# Designing a minibinder against a Paraburkholderia DUF3757 protein

The starting design is a 91-residue minibinder that rests its first and third helices against a DUF3757 domain-containing protein from Paraburkholderia.

Target sequence: MKKSLFVLTLALGASYHVSAATFEGCPMRGEIKMAGSVYTATASDNEGIWLGIVKGPDEGSIKEFSSATFYPAQLDNAGTGQPALVKCSYELSRGGYVNLQYIPRSPLPALDLRDLNQWRRKNGPYNPDYYECTDPAAWRCRFLVVRPS

Starting binder: SKDEELKELVHFVIEYLELEVIYFTNIKKFYKSKKIRNLIDDYLKGLRKFINFLKDKEKKDEKVDLQDLIKDLRKLAKMEDDAKDEIEREQ

Backbone model:
Amino acid sequence: MKKSLFVLTLALGASYHVSAATFEGCPMRGEIKMAGSVYTATASDNEGIWLGIVKGPDEGSIKEFSSATFYPAQLDNAGTGQPALVKCSYELSRGGYVNLQYIPRSPLPALDLRDLNQWRRKNGPYNPDYYECTDPAAWRCRFLVVRPS
Amino acid sequence: SKDEELKELVHFVIEYLELEVIYFTNIKKFYKSKKIRNLIDDYLKGLRKFINFLKDKEKKDEKVDLQDLIKDLRKLAKMEDDAKDEIEREQ
């Protein structure tokens, strides 16, 4: 389980194409702005945002971070298919939850897990495997963002 | 400016909606239930319609009212939740 999603950059130590790699993590409560049903945070590298939308207008402010979920990319050999998906879930003050999704600026980077000890593999009967991070500090649910050069 | 910030938000909203289309198009393949598949199709139709609307506004450099944007996003979020709730109910 721990070996299935290692950071790609470690495997490319003698690379002839150096990709820019940065860390991203779930935004901290104080970084999240709310306007009605929309919750946003600027990505730490300023090359994307975190975006969450709830169905009701009065579900309240961010109360606390709950967990992060990482869905690995499902791409064919031509690179076509489903890109990786990261969601960070927060409890709201009036009850309920909002999921903030990482939306990188195009062109889409590769997203890989880092610090696999904080992520636990989960299985679904009809879905691809995914990973969950339940660290109490949102920013410790981290992943690597690898942008094409 | 507020206008430039709203345009940037609209750009990322379009990116989000396109990712949602990809995701729900792919997961639909795993469900045989007509009820689940119809809920996913309703969501996909709503997503594509709103993407086309927002892209047209972006192309014409026309403003999108923030409250209208929020209202439409909330409607789509409900469609998404309806599909997810039925998937969970079947499991």

On binder helix 1, Phe12 and Tyr16 cover largely nonpolar target strands, Glu8 forms a salt bridge with target Arg105, and Ile22, Tyr23 and Asn26 gather around target Gln82. Helix 3 lies along the target's Ala35 to Val38 and Ile53 to Pro57 stretches. All structures here are computed, and every verdict on binding comes from a prediction about the interface, with nothing measured.

## Trial 1: L9S

Binder Leu9, on helix 1, only grazes target Thr40. What happens when it becomes serine?

Prediction: The edit is predicted to destabilize the complex greatly. Ser9 makes no lasting target contact. So light a contact hardly explains the loss, though leucine may also support the binder's fold, and serine is a poorer helix former.

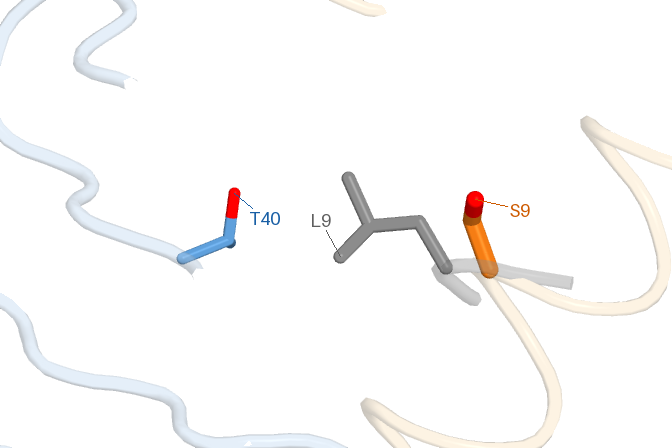
L9S beside target Thr40, with the old side chain in gray, the new one in orange and the target's residue in blue. Each close-up shows one of several predicted models, with close polar atoms joined by dashes; the text goes by what most predictions agree on, which may be fewer bonds.

## Trial 2: I22P

Ile22 on binder helix 1 leans against Gln82 in a target loop. How does proline fare there?

Prediction: Proline is expected to destabilize the complex. It touches target Pro83 instead, and neighbors gain contacts, including a salt bridge from binder Glu20 to target Lys87. Proline lacks the backbone NH that a helix uses for hydrogen bonding, so distortion probably outweighs these gains.

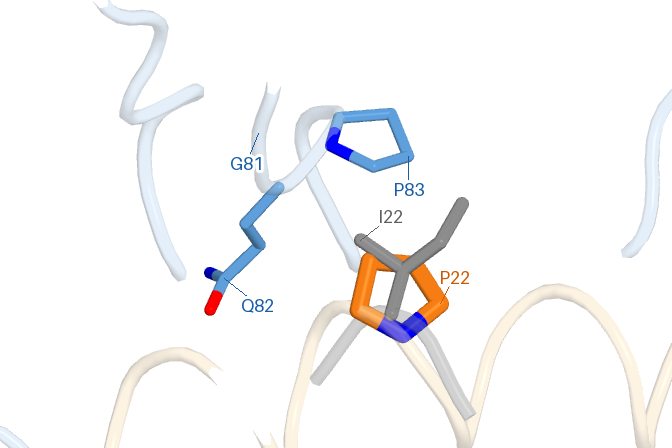
I22P with target Gly81, Gln82 and Pro83.

## Trial 3: L73H

Binder Leu73, on helix 3, meets Ile53 on a target strand. What does histidine do in its place?

Prediction: The computed complex is destabilized. His73 still reaches target Ile53, so the likely cost is chemical: a polar ring is a poorer partner than leucine for a hydrocarbon side chain.

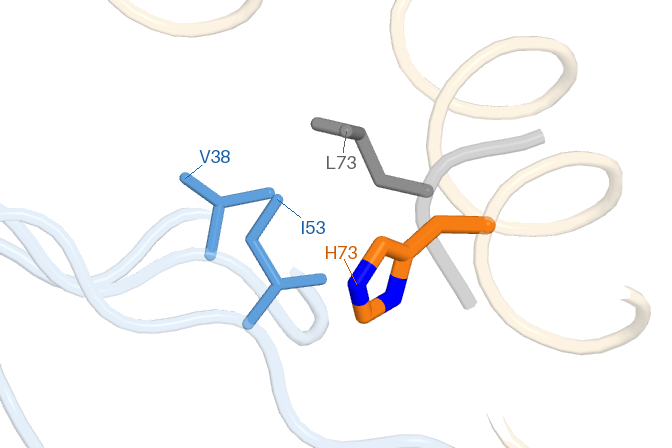
L73H near target Val38 and Ile53.

## Trial 4: F12H

Phe12 on binder helix 1 lies across target Gly48, Ile49 and Arg105. How does histidine's ring compare?

Prediction: A large destabilization is predicted. Of those partners, His12 keeps only Ile49. Binder Arg74 gains hydrogen bonds to target Ser37 and the Gly56 backbone, but these apparently cannot replace the coverage of a larger, nonpolar ring.

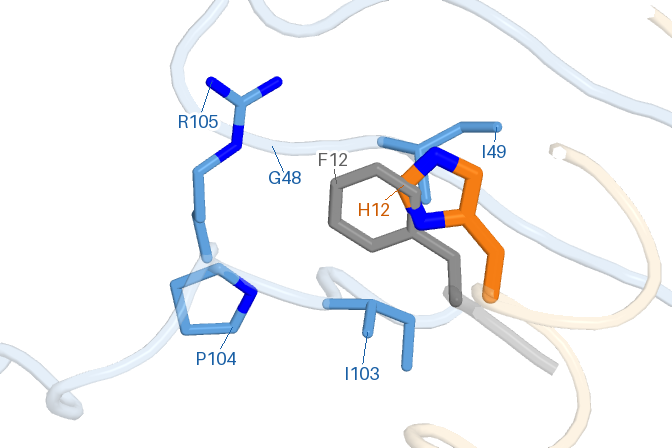
F12H among target Gly48, Ile49, Ile103 and Arg105.

## Trial 5: Y16N

Binder Tyr16, on helix 1, nestles among the target's strand residues Leu51, Ile53, Gln101 and Ile103. What follows from a change to asparagine?

Prediction: Asparagine is predicted to destabilize the complex severely. The binder can no longer be placed reliably, so new contacts cannot be described. A short polar amide presumably cannot span the patch that tyrosine covers.

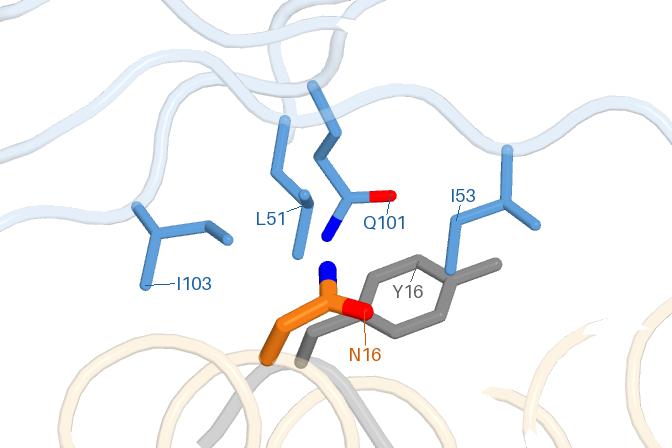
Y16N with target Leu51, Ile53, Gln101 and Ile103.

## Trial 6: F12K

Binder Phe12 contacts target Gly48, Ile49 and Arg105. What if a long, flexible lysine takes over?

Prediction: In the model, the complex is strongly destabilized. Lys12 retains just target Ile49, and contacts shift elsewhere: binder Leu19 reaches target Ile103, while binder Ile70 leaves target Val38. Losing the flat nonpolar face is the probable cause, and positive charge near target Arg105 may add to it.

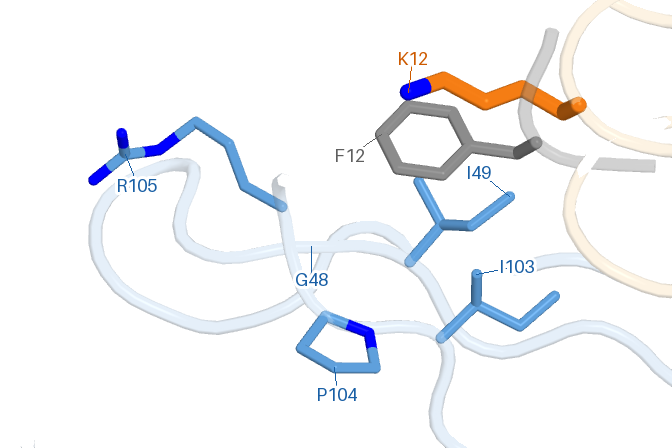
F12K beside target Gly48, Ile49, Ile103 and Arg105.

## Trial 7: F12Q

How does uncharged glutamine serve where binder Phe12 meets target Gly48, Ile49 and Arg105?

Prediction: Glutamine, too, is predicted to destabilize the complex greatly. Gln12 holds on to target Ile49 alone. A polar ring, a cation and a neutral amide all lose the same contacts, which suggests that this site needs broad hydrophobic coverage.

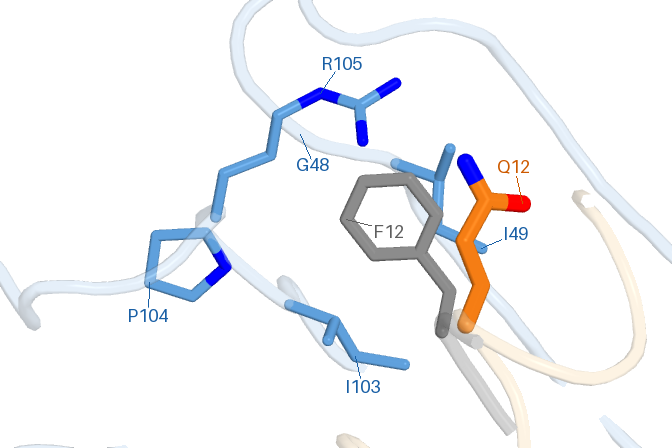
F12Q near target Gly48, Ile49, Ile103 and Arg105.

## Trial 8: V13L

Val13 on binder helix 1 just brushes target Leu51. What is the effect of the larger leucine?

Prediction: The expected effect is to destabilize the complex, so the starting design remains the current lead. Leu13 still only skims target Leu51, while binder Ile27 gains contact with target Tyr126. The contacts leave this loss unexplained.

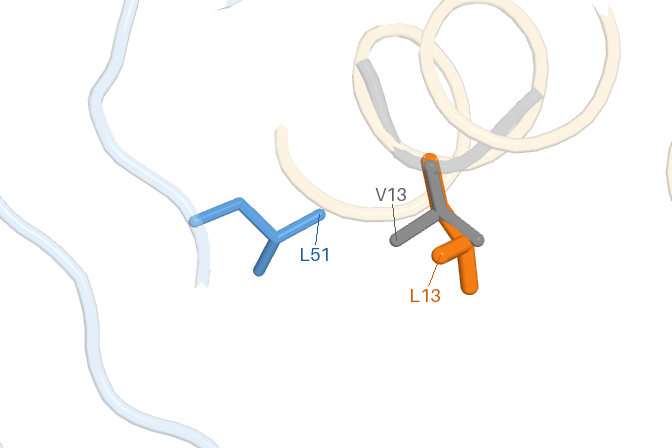
V13L next to target Leu51.

## Trial 9: F30R

Binder Phe30, at the end of helix 1, rests on Tyr126 in a target loop. What comes of substituting arginine?

Prediction: Arginine is predicted to stabilize the complex, and F30R enters the current lead. Arg30 hydrogen bonds to target Gln74, and binder Tyr23 adds contact with target Pro83. A long hydrogen bond donor may suit these loop surroundings better than a purely nonpolar ring.

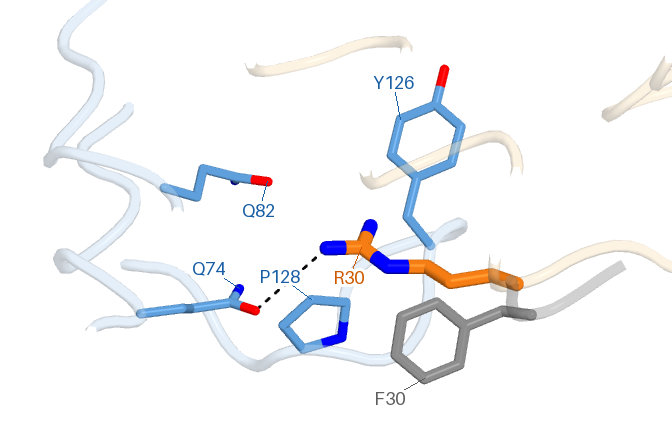
F30R with target Gln74, Gln82, Tyr126 and Pro128.

## Trial 10: A77Y

In the current lead, Ala77 on helix 3 sits against target Ile53 and Lys55. How does the complex respond to tyrosine?

Prediction: It is destabilized in the model. Tyr77 keeps target Lys55 but loses Ile53, as does binder Tyr16, and binder Ile70 parts from target Ala35. Despite some new helix 1 contacts, the bulky ring seems to keep helix 3 from seating closely.

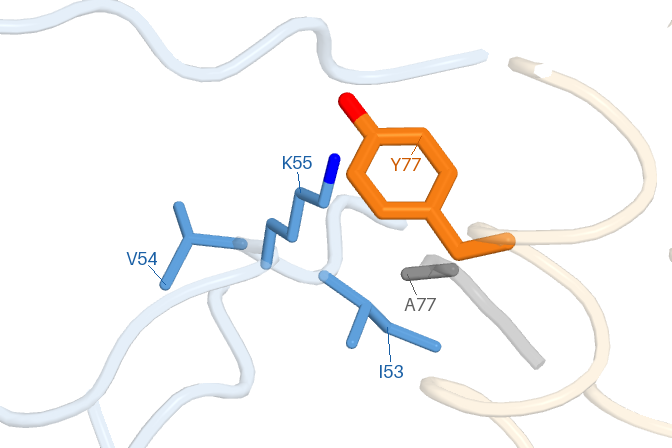
A77Y beside target Ile53, Val54 and Lys55.

## Trial 11: A77E

Binder Ala77 touches both nonpolar Ile53 and positively charged Lys55 on the target. What does glutamate do here?

Prediction: Glutamate is predicted to destabilize the complex. Glu77 touches target Lys55 without forming a salt bridge and gives up Ile53, while binder Ile70 again leaves target Ala35. The resemblance to tyrosine points to a shortage of room.

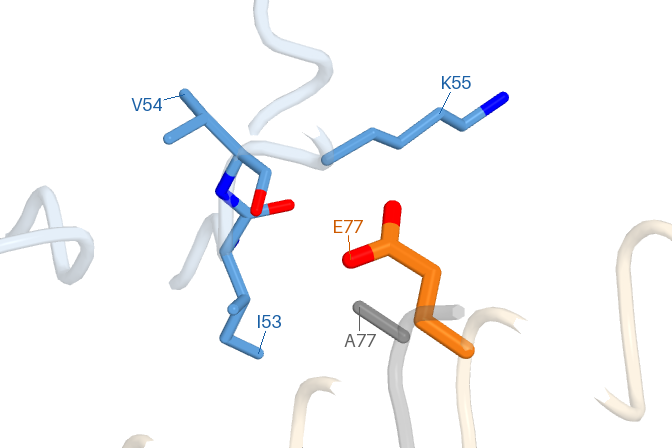
A77E with target Ile53, Val54 and Lys55.

## Trial 12: Y23E

Tyr23 on binder helix 1 contacts target Gln82, Pro83 and Leu85 and hydrogen bonds to the backbone of target Ala84. What happens with glutamate instead?

Prediction: The edit is expected to stabilize the complex, and it joins F30R in the current lead. Glu23 stays against target Leu85 and forms a salt bridge with target Lys87. Binder Phe12, Leu19 and Asn26 pick up target Ile103, Pro83 and Gln82, respectively. Both the charge pairing and this resettling of helix 1 plausibly contribute.

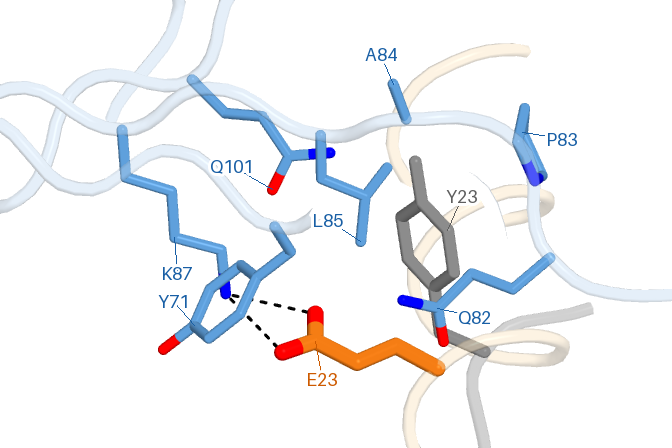
Y23E among target Gln82, Pro83, Ala84, Leu85 and Lys87.

## Trial 13: E80R

Glu80 on binder helix 3 has no persistent contact with the target. How does arginine compare?

Prediction: Arginine stabilizes the modelled complex and is carried forward with F30R and Y23E. Arg80 hydrogen bonds to the backbone of target Ile53, although binder Asp81 loses its salt bridge with target Lys55. Arginine's reach and its ability to donate to a backbone carbonyl probably account for the gain.

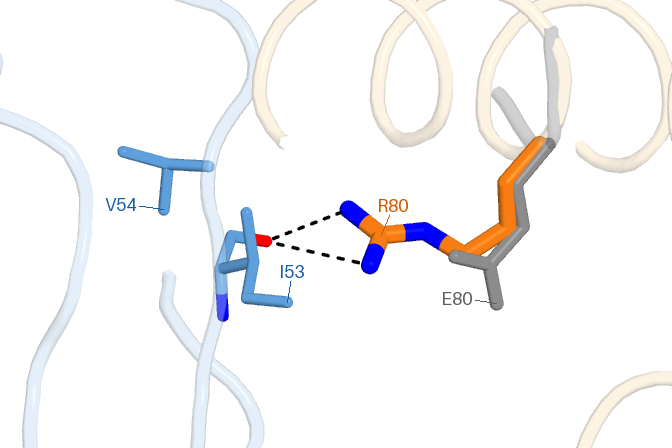
E80R near target Ile53 and Val54.

## Trial 14: I27V

Binder Ile27, on helix 1, lies against target Tyr126. What results from shortening it to valine?

Prediction: Predicted stability is about the same, and the current lead keeps isoleucine. Val27 still touches target Tyr126, so the extra carbon appears to contribute little.

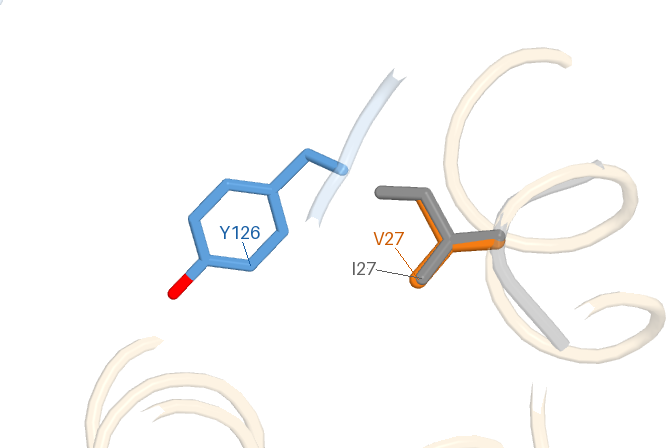
I27V next to target Tyr126.

## Trial 15: R74E

Arg74 on binder helix 3 hydrogen bonds to target Ser37 and stretches along target Lys55, Gly56 and Pro57. What does reversing its charge with glutamate do?

Prediction: The computed complex is about as stable as before, so Arg74 stays. Glu74 also bonds to target Ser37 and touches Lys55, but loses Gly56 and Pro57, and binder Lys78 and Asp81 withdraw from target Lys55. Attraction to that lysine may offset the reduced packing.

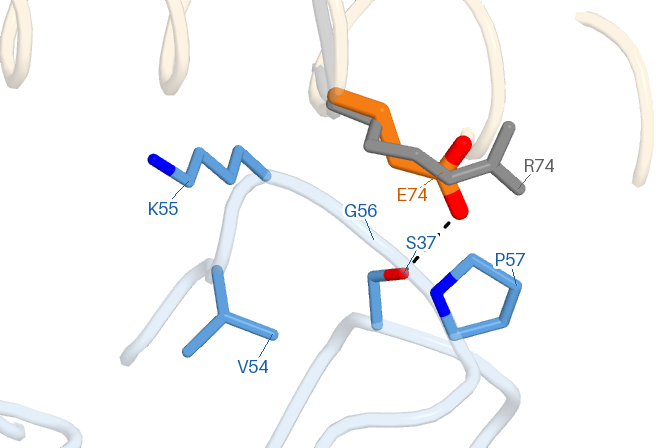
R74E with target Ser37, Lys55, Gly56 and Pro57.

## Trial 16: Y31F

Binder Tyr31, in the loop after helix 1, hydrogen bonds to the backbone of target Pro125. How does phenylalanine, which lacks the hydroxyl, fare?

Prediction: No appreciable change in stability is predicted, and the edit is left out. Phe31 rests against target Pro125, which binder Ile87 now also touches. Nonpolar contact may make up for the missing hydrogen bond.

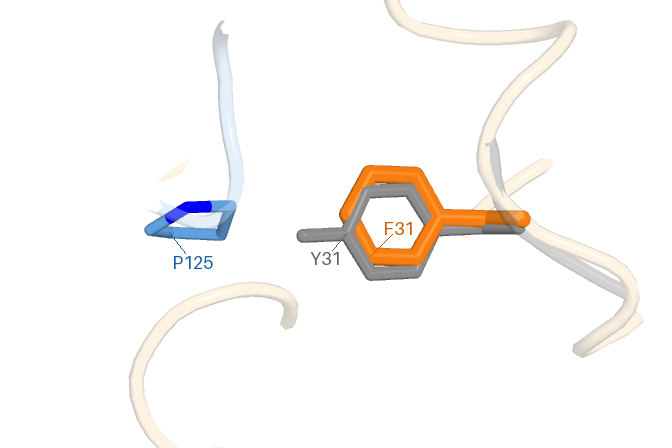
Y31F beside target Pro125.

## Trial 17: K84Q

Lys84 on binder helix 3 sits near the like-charged target Lys87, and meets target Tyr126 through packing and a backbone hydrogen bond. What happens with neutral glutamine?

Prediction: The edit is predicted to leave stability essentially unchanged, and the current lead keeps Lys84. Gln84 preserves both interactions with target Tyr126 while removing the like-charge pair, which suggests that the repulsion costs little.

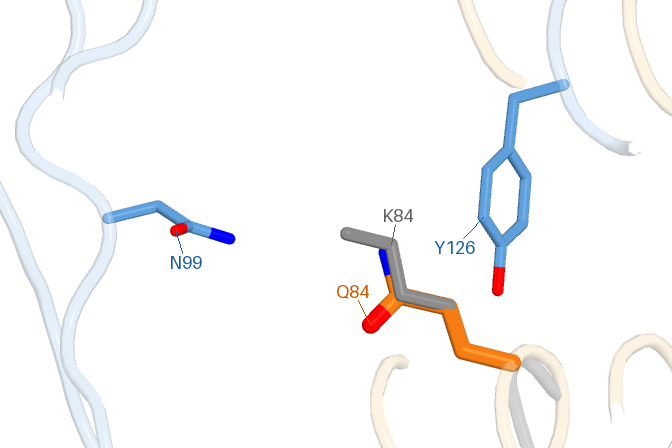
K84Q near target Asn99 and Tyr126.

## What this target wants from a binder

The best design overall carries F30R, Y23E and E80R, and is predicted to form a far more stable complex than the starting design.

Final binder: SKDEELKELVHFVIEYLELEVIEFTNIKKRYKSKKIRNLIDDYLKGLRKFINFLKDKEKKDEKVDLQDLIKDLRKLAKMRDDAKDEIEREQ

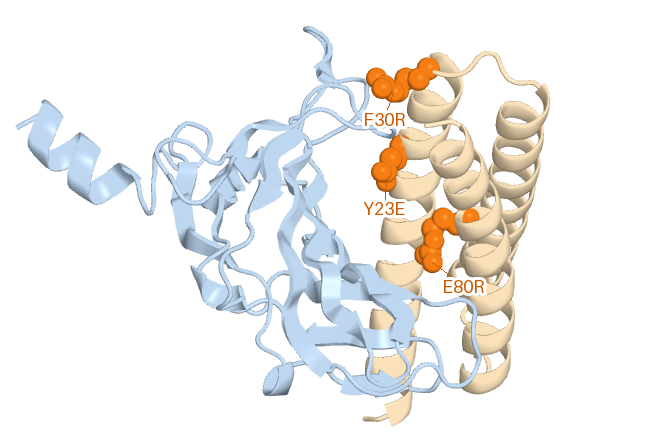
The whole final complex, with the target in pale blue, the binder in pale orange and the side chains changed by Y23E, F30R and E80R as orange spheres.

The predictions favor a hydrophobic center on the target's strands. Binder Phe12 and Tyr16 supply large aromatic faces over target Ile49, Leu51, Ile53 and Ile103, while nonpolar Leu73 and small Ala77 seat helix 3 against target Ile53. Binder Leu9 and Val13 are also preferred to the replacements tried, although they scarcely touch the target.

Around that center, the predictions favor polar side chains with partners in reach: binder Glu23 for target Lys87, binder Arg80 for the target's Ile53 backbone, and binder Arg30, which in the final model bonds to the backbone of target Gly124 and Pro125 rather than to Gln74. Binder positions 27, 31, 74 and 84 each tolerate the one alternative tried. The changes to avoid, by these predictions, are polar replacements for the binder's Leu9, Phe12, Tyr16 and Leu73, added bulk at positions 13 and 77, and proline within helix 1 at position 22.